Researcher: How does an antibody grip a helical surface where charged, polar and greasy side chains sit side by side? Covering the greasy ones risks cutting their neighbours off from water. The target is a bacterial HTH cro/C1-type domain-containing protein, and the binder is an antibody Fv.

Target sequence: MNKNMRQLRLDRGHTQQSLAEKVGVAKPTIHLIEVGKYNPSLKVMKKICNELNATLEHLFGDESYIED

Starting design: VH: EVQLVESGGGLVQPGGSLRLSCAASGFSISSDSMHWVRQAPGKGLEWVAYIRLYFGITDYADSVKGRFTISADTSKNTAYLQMNSLRAEDTAVYYCARLDYGYENNDDILTFYWGQGTLVTVSS VL: DIQMTQSPSSLSASVGDRVTITCRASQDINNFLAWYQQKPGKAPKLLIYSASNLESGVPSRFSGSGSGTDFTLTISSLQPEDFATYYCQQLKKTPYTFGQGTKVEIK

Computed backbone of the complex, before any changes:
Amino acid sequence: MNKNMRQLRLDRGHTQQSLAEKVGVAKPTIHLIEVGKYNPSLKVMKKICNELNATLEHLFGDESYIED
Amino acid sequence: EVQLVESGGGLVQPGGSLRLSCAASGFSISSDSMHWVRQAPGKGLEWVAYIRLYFGITDYADSVKGRFTISADTSKNTAYLQMNSLRAEDTAVYYCARLDYGYENNDDILTFYWGQGTLVTVSS
Amino acid sequence: DIQMTQSPSSLSASVGDRVTITCRASQDINNFLAWYQQKPGKAPKLLIYSASNLESGVPSRFSGSGSGTDFTLTISSLQPEDFATYYCQQLKKTPYTFGQGTKVEIK
């Protein structure tokens, strides 16, 4: 699970749907990224980081994930 | 079990300073957000401040901005509220709260879990 | 900032009455709304999270409904222990503002 992405998305006032719209992906894609079942492309990662105003390391670095 | 215990309240004169503490157990404050909410005697609830340690994010209500500082010490698992330039209208019970995150049935779940509160009285 | 407006500010009701409290947000908050009960001298107690989900241990006479900007807390059959003040809170974005409260008095 990418707990840091979920928490920051919520701190920025996004639902999974609204973030998906801003990034140009489907809502299930955001969900799968957050639960750790989908590795997004670098392009998608950068779009998420830009929308949430965070670094790749903060959202997609090793310390951003916790085991289920 | 999750517990939040506030301390540091008391009587202080206008213009004075006070530091509140919120000791957390049962979770790490470095992985969640910590909040302060206050309630003036006989009045409603007012959100005051939060800290998200991992991202280095803080935010404050306009009524306290520039006077109050939220911080945390991860080695003590404790959040703090430094209150400076206190005014009579800052008199309140101050609650510490944890914002907990969840996901159930395709919905995000956000809930506050509260401490017991500590009374701050600002009076001559 | 998102303003939360509760109605009514106070009400008096008899044991067994159906009580309805409303909360309106100044902008869309989806379902990021919680309801709390607070008795004098105590911390607020969570009743409803995500607009409509009953917290564990809360009696089933409490229910929540709504999404977007208009929300309702309902007590289907008021009990003597339900004398309290009730607050809504939005959790969409900071500052996480509260309604002004609704004081429920038992006749």

Modeller: Buried polar groups generally need new partners to replace that water. Every structure here is computed, and each gain, loss or tie is likewise a calculated estimate, not a measurement. Binder residues carry HC or LC for heavy or light chain, numbered sequentially along each; unprefixed residues are the target's. Each trial is compared with the baseline, the best design so far.

Researcher: What does LC F32L, in CDR-L1, do?

Modeller: Predicted affinity falls. The phenylalanine rests against target L10 and T15. Leucine is still hydrophobic but lacks the broad, flat face, so it may cover that patch less well. The variant has no reliable pose to confirm this.

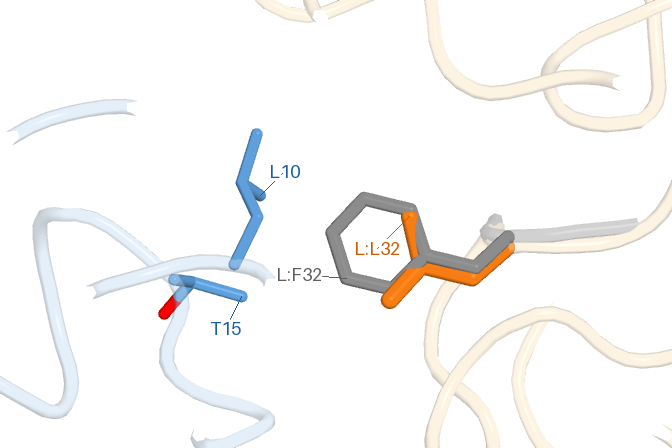
LC F32L is overlaid on the earlier pose near L10 and T15, with the old side chain gray, the new one orange and target residues blue. Only one of the repeated predictions is pictured each time, with dashes for its possible hydrogen bonds; the description keeps to bonds found in a majority of the models.

Researcher: And HC Y103G, in CDR-H3?

Modeller: Predicted affinity is about unchanged, and the baseline stays. The tyrosine lies against R6, Q16 and H31 and hydrogen-bonds to Q16, so its contacts don't explain why removing it costs so little. The glycine variant's placement is uncertain.

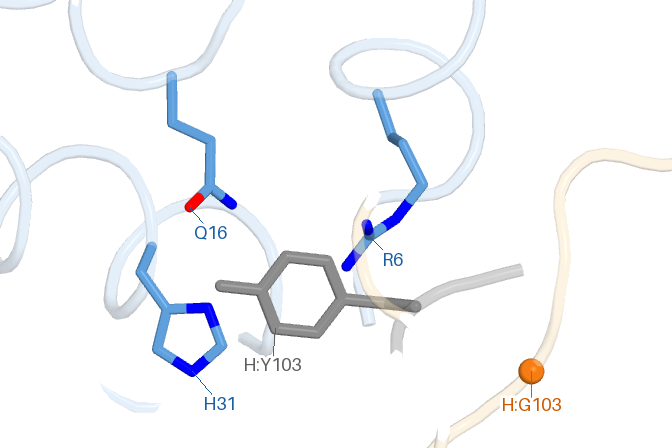
HC Y103G is overlaid on the earlier pose beside target R6, Q16 and H31.

Researcher: What about HC R52N/LC Y96R, in CDR-H2 and CDR-L3?

Modeller: The modelled interface improves, and both mutations enter the baseline. HC R52 had a salt bridge to D11 and leaned on Q7; asparagine keeps only the hydrogen bond to Q7. LC Y96 merely grazed D11, whereas arginine there forms a salt bridge. Elsewhere, HC N106 gains contact with H31. The light chain may offer a better approach to the D11 carboxylate, but neither mutation can take sole credit.

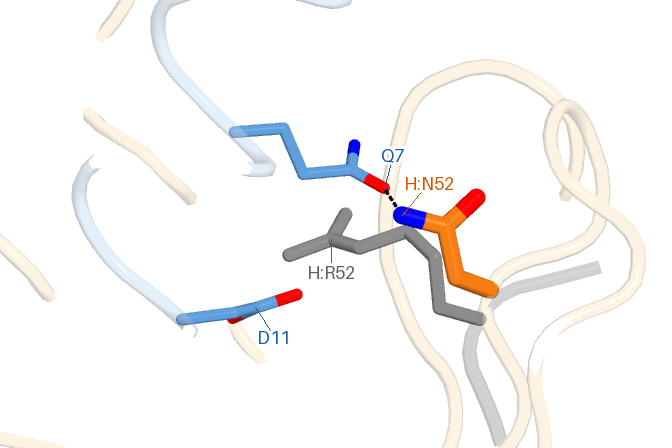
HC R52N is shown with target Q7 and D11.

Researcher: Suppose that new arginine changes again, with LC R96F?

Modeller: That design is predicted to bind worse. Its pose is unresolved, but phenylalanine cannot form the salt bridge to D11. I infer that this spot favors a positive charge over an aromatic ring.

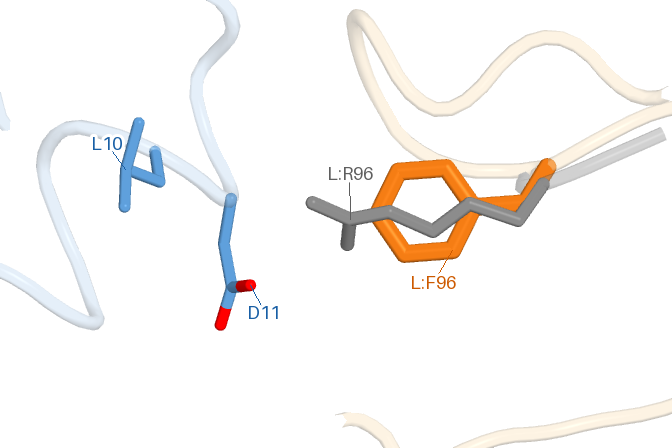
LC R96F appears beside target L10 and D11.

Researcher: How does HC Y101R fare in CDR-H3?

Modeller: It comes out behind in the prediction. The tyrosine lies across Q7, L10 and D11, hydrogen-bonds to D11, and bonds to R6 through its backbone. Arginine could in principle pair with D11, but no dependable pose emerges. A flexible, charged chain is probably a poor substitute for the ring against L10.

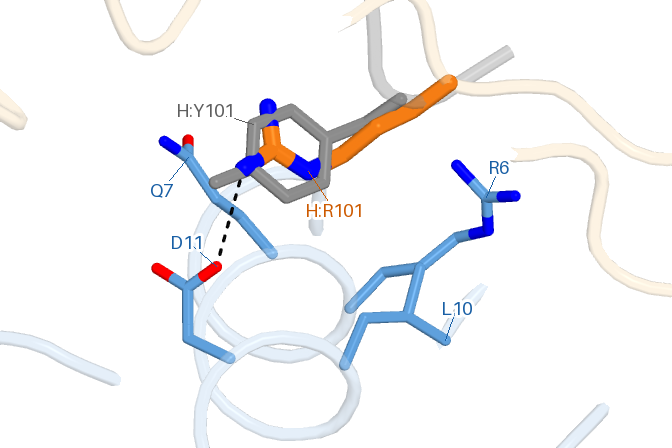
HC Y101R is drawn with target R6, Q7, L10 and D11.

Researcher: What happens with HC F55N, in CDR-H2?

Modeller: The prediction is roughly level, so the mutation is not kept. Phenylalanine nestles against N4, L8, H58 and L59, while asparagine only brushes L8 and H58. Other contacts shift: HC Y54 trades H58 for K3 and Q7, and HC D108 gains T15 but loses L10 and its salt bridge to R6. This rearrangement may offset the lost hydrophobic cover.

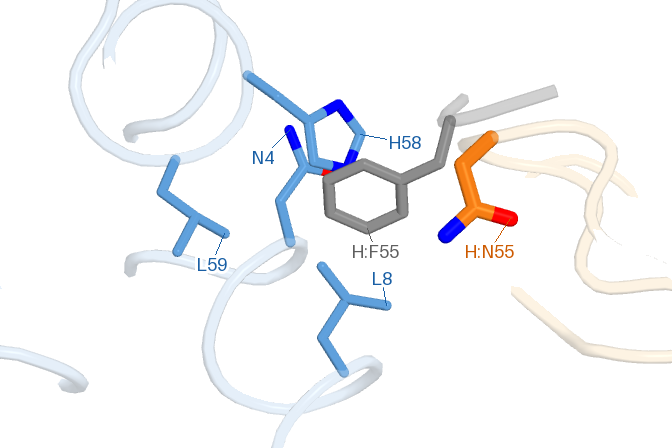
HC F55N is shown among target N4, L8, H58 and L59.

Researcher: And HC Y54K/D108Y, spanning CDR-H2 and CDR-H3?

Modeller: Predicted affinity decreases. HC Y54 sits against N4 and H58, while HC D108 forms salt bridges with R6 and R9 and touches L10. The pair removes a ring at one site and a complementary charge at the other. Either could be responsible, and the variant's geometry is too uncertain to say.

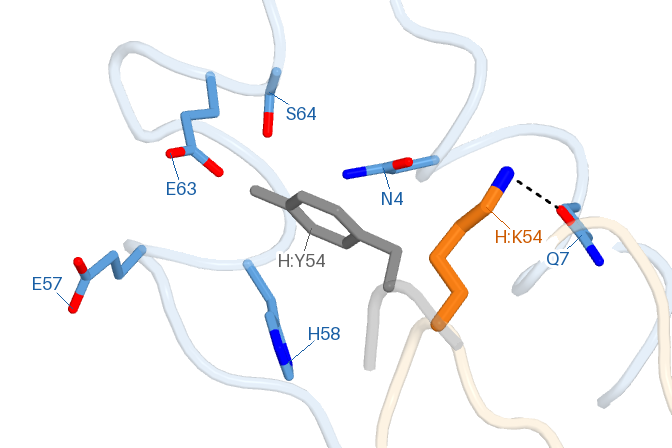
HC Y54K is drawn with nearby target residues including N4, Q7 and H58.

Researcher: Does HC Y101T change anything?

Modeller: The modelled interface deteriorates, with no trustworthy pose. Threonine retains a hydroxyl, but on a much shorter side chain, which probably cannot both reach D11 and cover Q7 and L10 as tyrosine does.

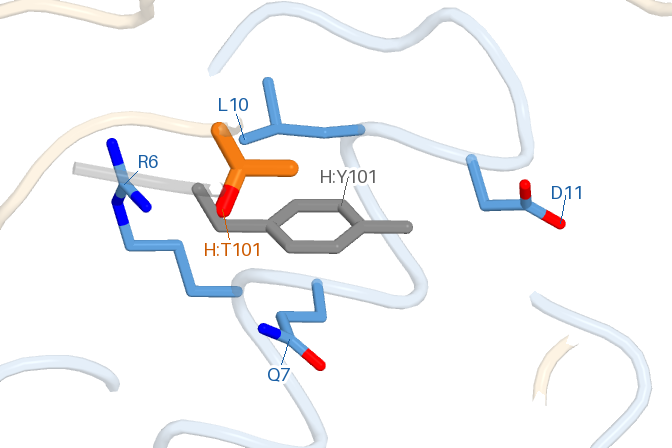
HC Y101T appears with target R6, Q7, L10 and D11.

Researcher: What about HC Y101M/D108F?

Modeller: Predicted affinity falls sharply. Methionine gives up the tyrosine's ring and its hydrogen bond to D11, and phenylalanine removes the charge facing R6 and R9. Hydrophobic replacements may leave those target charges without partners, although the pose is unreliable and this trial cannot divide the blame.

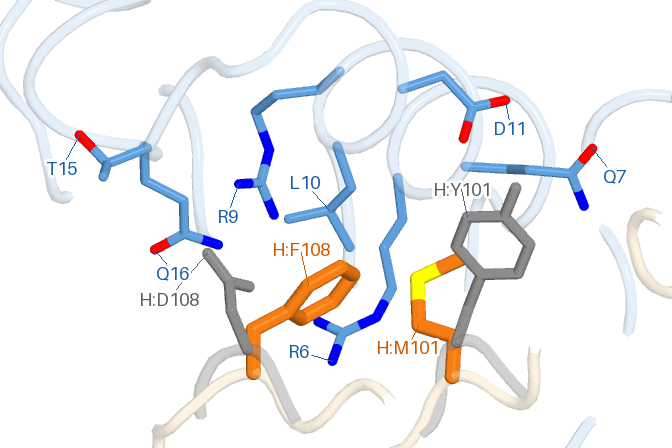
HC Y101M/D108F is overlaid on the earlier pose near target R6, Q7, R9, L10 and D11.

Researcher: And HC Y101Q/N105D, both in CDR-H3?

Modeller: The pair is predicted to bind worse. Glutamine can hydrogen-bond but lacks tyrosine's flat surface for Q7 and L10. HC N105 only skims R6, and aspartate might attract that arginine, but no clear pose shows it doing so. Their separate effects remain unknown.

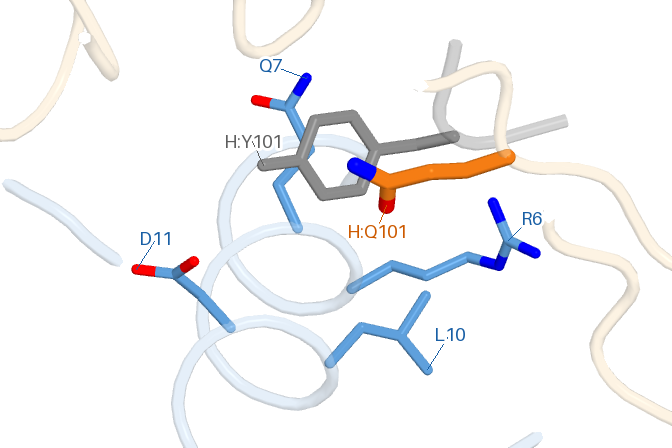
HC Y101Q is shown beside target R6, Q7, L10 and D11.

Researcher: What does HC Y101W do?

Modeller: It comes out far behind in the prediction and cannot be placed with confidence. Aromatic character alone seems insufficient. Tryptophan is bulkier and holds its hydrogen-bond donor elsewhere, so it may be unable to match tyrosine's fit against Q7, L10 and D11.

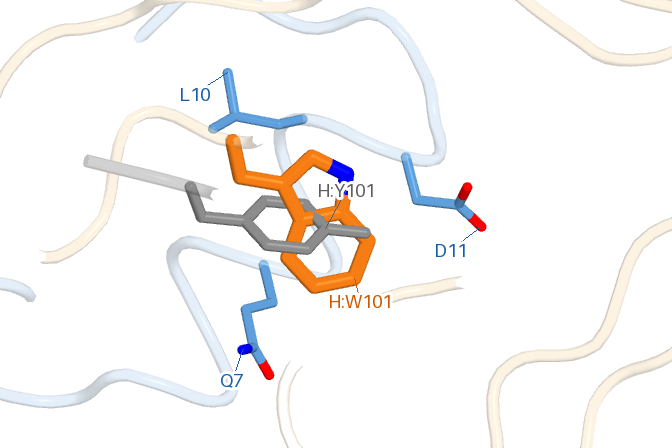
HC Y101W is drawn against target Q7, L10 and D11.

Researcher: How about HC D108F by itself?

Modeller: The modelled interface deteriorates severely. Phenylalanine might suit L10, but it cannot replace the salt bridges to R6 and R9. Lost charge pairing or added bulk could explain this, though the pose is undetermined. This mutation alone is enough for a large loss, so the earlier pair says little about methionine at HC 101.

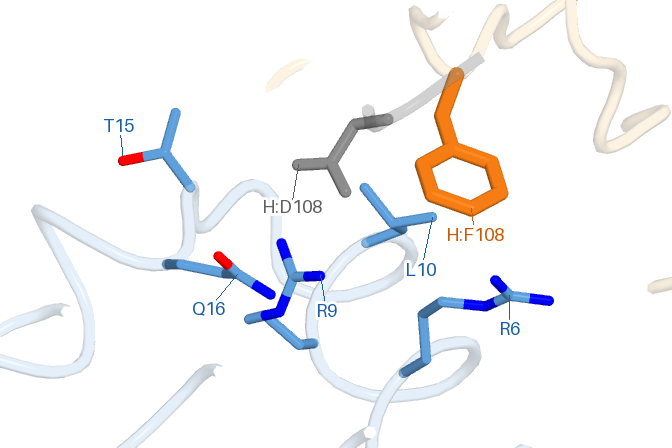
HC D108F is shown with target R6, R9, L10, T15 and Q16.

Researcher: What comes of HC L110F/LC N30G, in CDR-H3 and CDR-L1?

Modeller: Predicted affinity decreases. HC L110 sits against L10, where a larger ring could cause crowding. LC N30 has only a glancing contact with T15, but glycine could loosen its loop. With two mutations and no settled pose, both explanations are tentative.

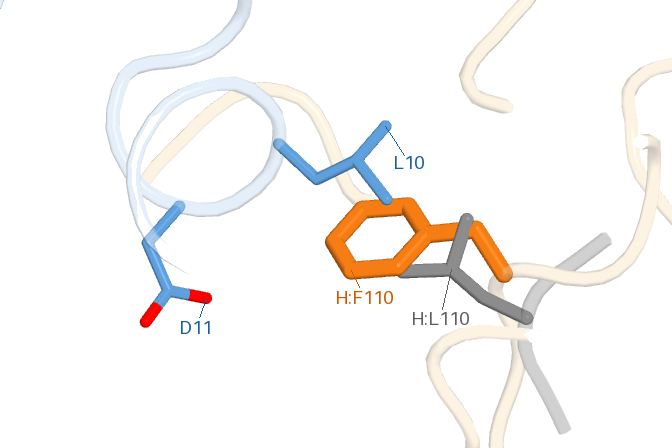
HC L110F appears near target L10 and D11.

Researcher: And HC Y101L?

Modeller: It is predicted to bind much worse, and its pose is doubtful. Leucine could meet L10 but offers D11 no hydrogen bond. Taken together, the substitutions suggest that this position needs tyrosine's particular combination of a flat ring and a hydroxyl at its tip.

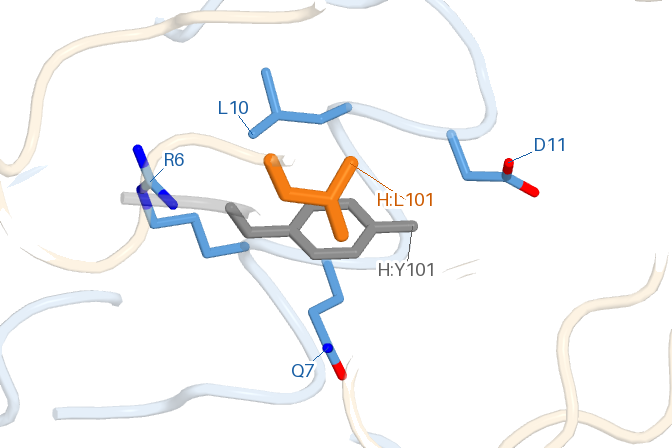
HC Y101L is drawn beside target R6, Q7, L10 and D11.

Researcher: What does HC Y54N do?

Modeller: Predicted affinity rises, and the mutation joins the baseline. Tyrosine rested on N4 and H58; asparagine stays against N4 and hydrogen-bonds to K3, N4 and Q7. A compact amide that both donates and accepts hydrogen bonds plausibly suits this polar stretch of helix. The gain comes even though HC Y103 loses a bond to Q7 and HC N106 leaves H31.

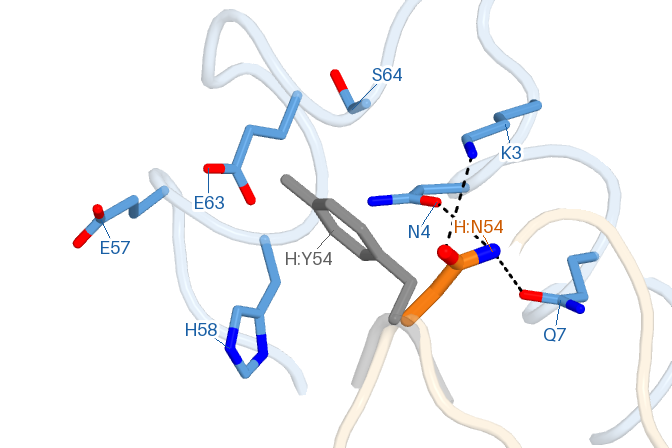
HC Y54N is shown with target residues including K3, N4, Q7 and H58.

Researcher: What about HC N52R/LC F32L?

Modeller: This combination comes out behind in the prediction. Arginine exchanges asparagine's hydrogen bond to Q7 for contact with Q7 and a salt bridge to D11, but it also approaches the like-charged R12. LC F32 was lightly touching T15, and leucine makes no consistent contact. Elsewhere, HC S31 and HC Y103 gain bonds to Q7, while contacts with N4, L59 and R6 are lost. Repulsion may contribute, but LC F32L was already unfavorable alone, so the arginine's share is unclear.

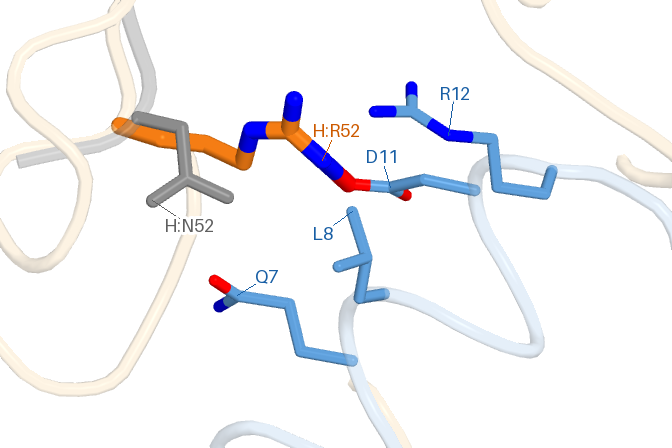
HC N52R is drawn among target Q7, L8, D11 and R12.

Researcher: And HC N106D, in CDR-H3?

Modeller: Predicted affinity holds about steady, and the baseline is retained. Asparagine is on the fringe of R6 and H31. Aspartate settles against H31 but forms no salt bridge to R6, which may be why the added charge brings no clear benefit.

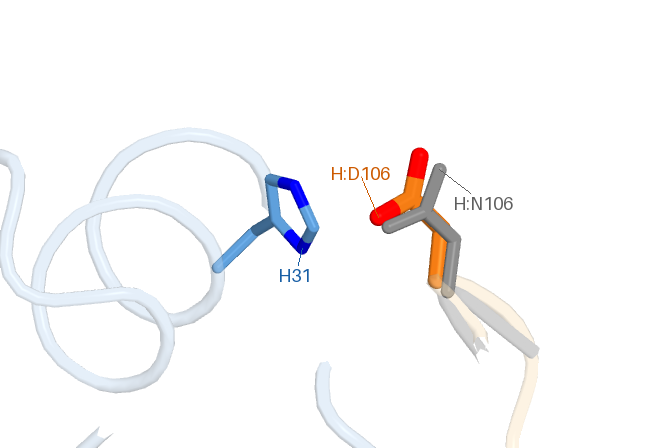
HC N106D appears next to target H31.

Researcher: How does HC G102P fare, in the same loop?

Modeller: The modelled interface improves, making this the new baseline. Glycine and proline both hydrogen-bond to R6 through the backbone, so that contact doesn't explain the gain. Proline may stiffen the loop in a useful shape. Elsewhere, HC Y50 now touches and hydrogen-bonds to D11, and the HC S31 backbone bonds to Q7. In exchange, HC N52 loses its bond to Q7, HC N54 its close fit against N4, and HC Y101 its backbone bond to R6.

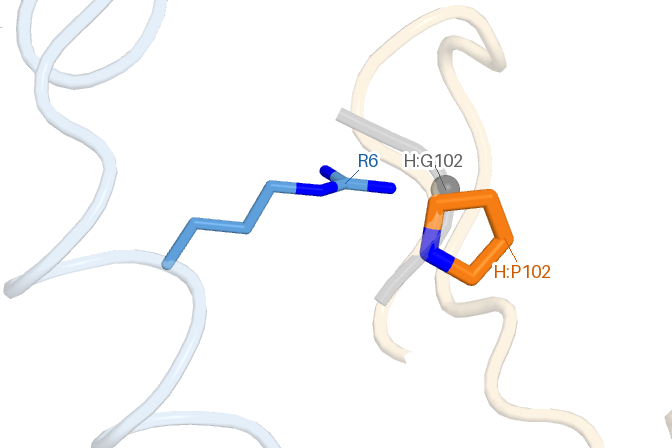
HC G102P is shown beside target R6.

Researcher: Which design is best overall?

Modeller: The one carrying HC R52N/Y54N/G102P and LC Y96R. It is predicted to bind far better than the starting design, with moderate confidence in the modelled interface.

Its sequence is: VH: EVQLVESGGGLVQPGGSLRLSCAASGFSISSDSMHWVRQAPGKGLEWVAYINLNFGITDYADSVKGRFTISADTSKNTAYLQMNSLRAEDTAVYYCARLDYPYENNDDILTFYWGQGTLVTVSS VL: DIQMTQSPSSLSASVGDRVTITCRASQDINNFLAWYQQKPGKAPKLLIYSASNLESGVPSRFSGSGSGTDFTLTISSLQPEDFATYYCQQLKKTPRTFGQGTKVEIK

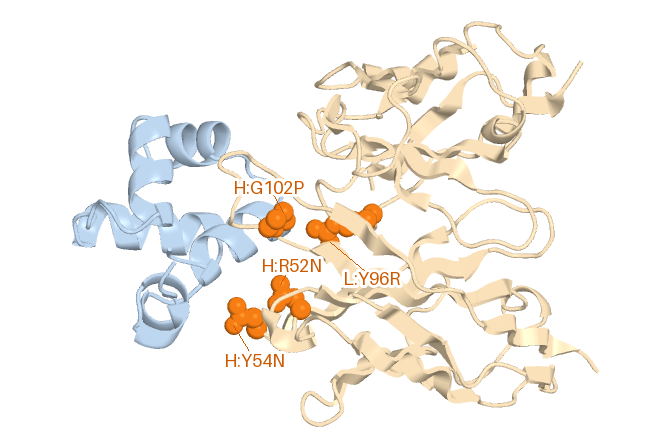
The whole final complex has the target in pale blue, the binder in pale orange and the side chains that differ from the start as orange spheres.

Researcher: So what does this target want from a binder?

Modeller: The predictions favor a close fit around Q7, L10 and D11, centred on tyrosine at HC 101. Target D11 takes arginine at LC 96, with hydrogen bonds from HC Y50 and HC Y101. Target L10 is covered by that central tyrosine, leucine at HC 110 and phenylalanine at LC 32. The basic patch favors aspartate at HC 108, which pairs with R9 in the final model. A small amide at HC 54 suits N4 and Q7, and proline at HC 102 appears to support the loop beside R6.

HC 55, HC 103 and HC 106 look more forgiving, though each rests on a single substitution. The predictions argue against replacing HC Y101, shrinking LC F32, or swapping the charges at HC 108 and LC 96 for aromatic rings. More tentatively, they favor keeping positive charge at HC 52 away from R12 and meeting D11 from the light chain instead.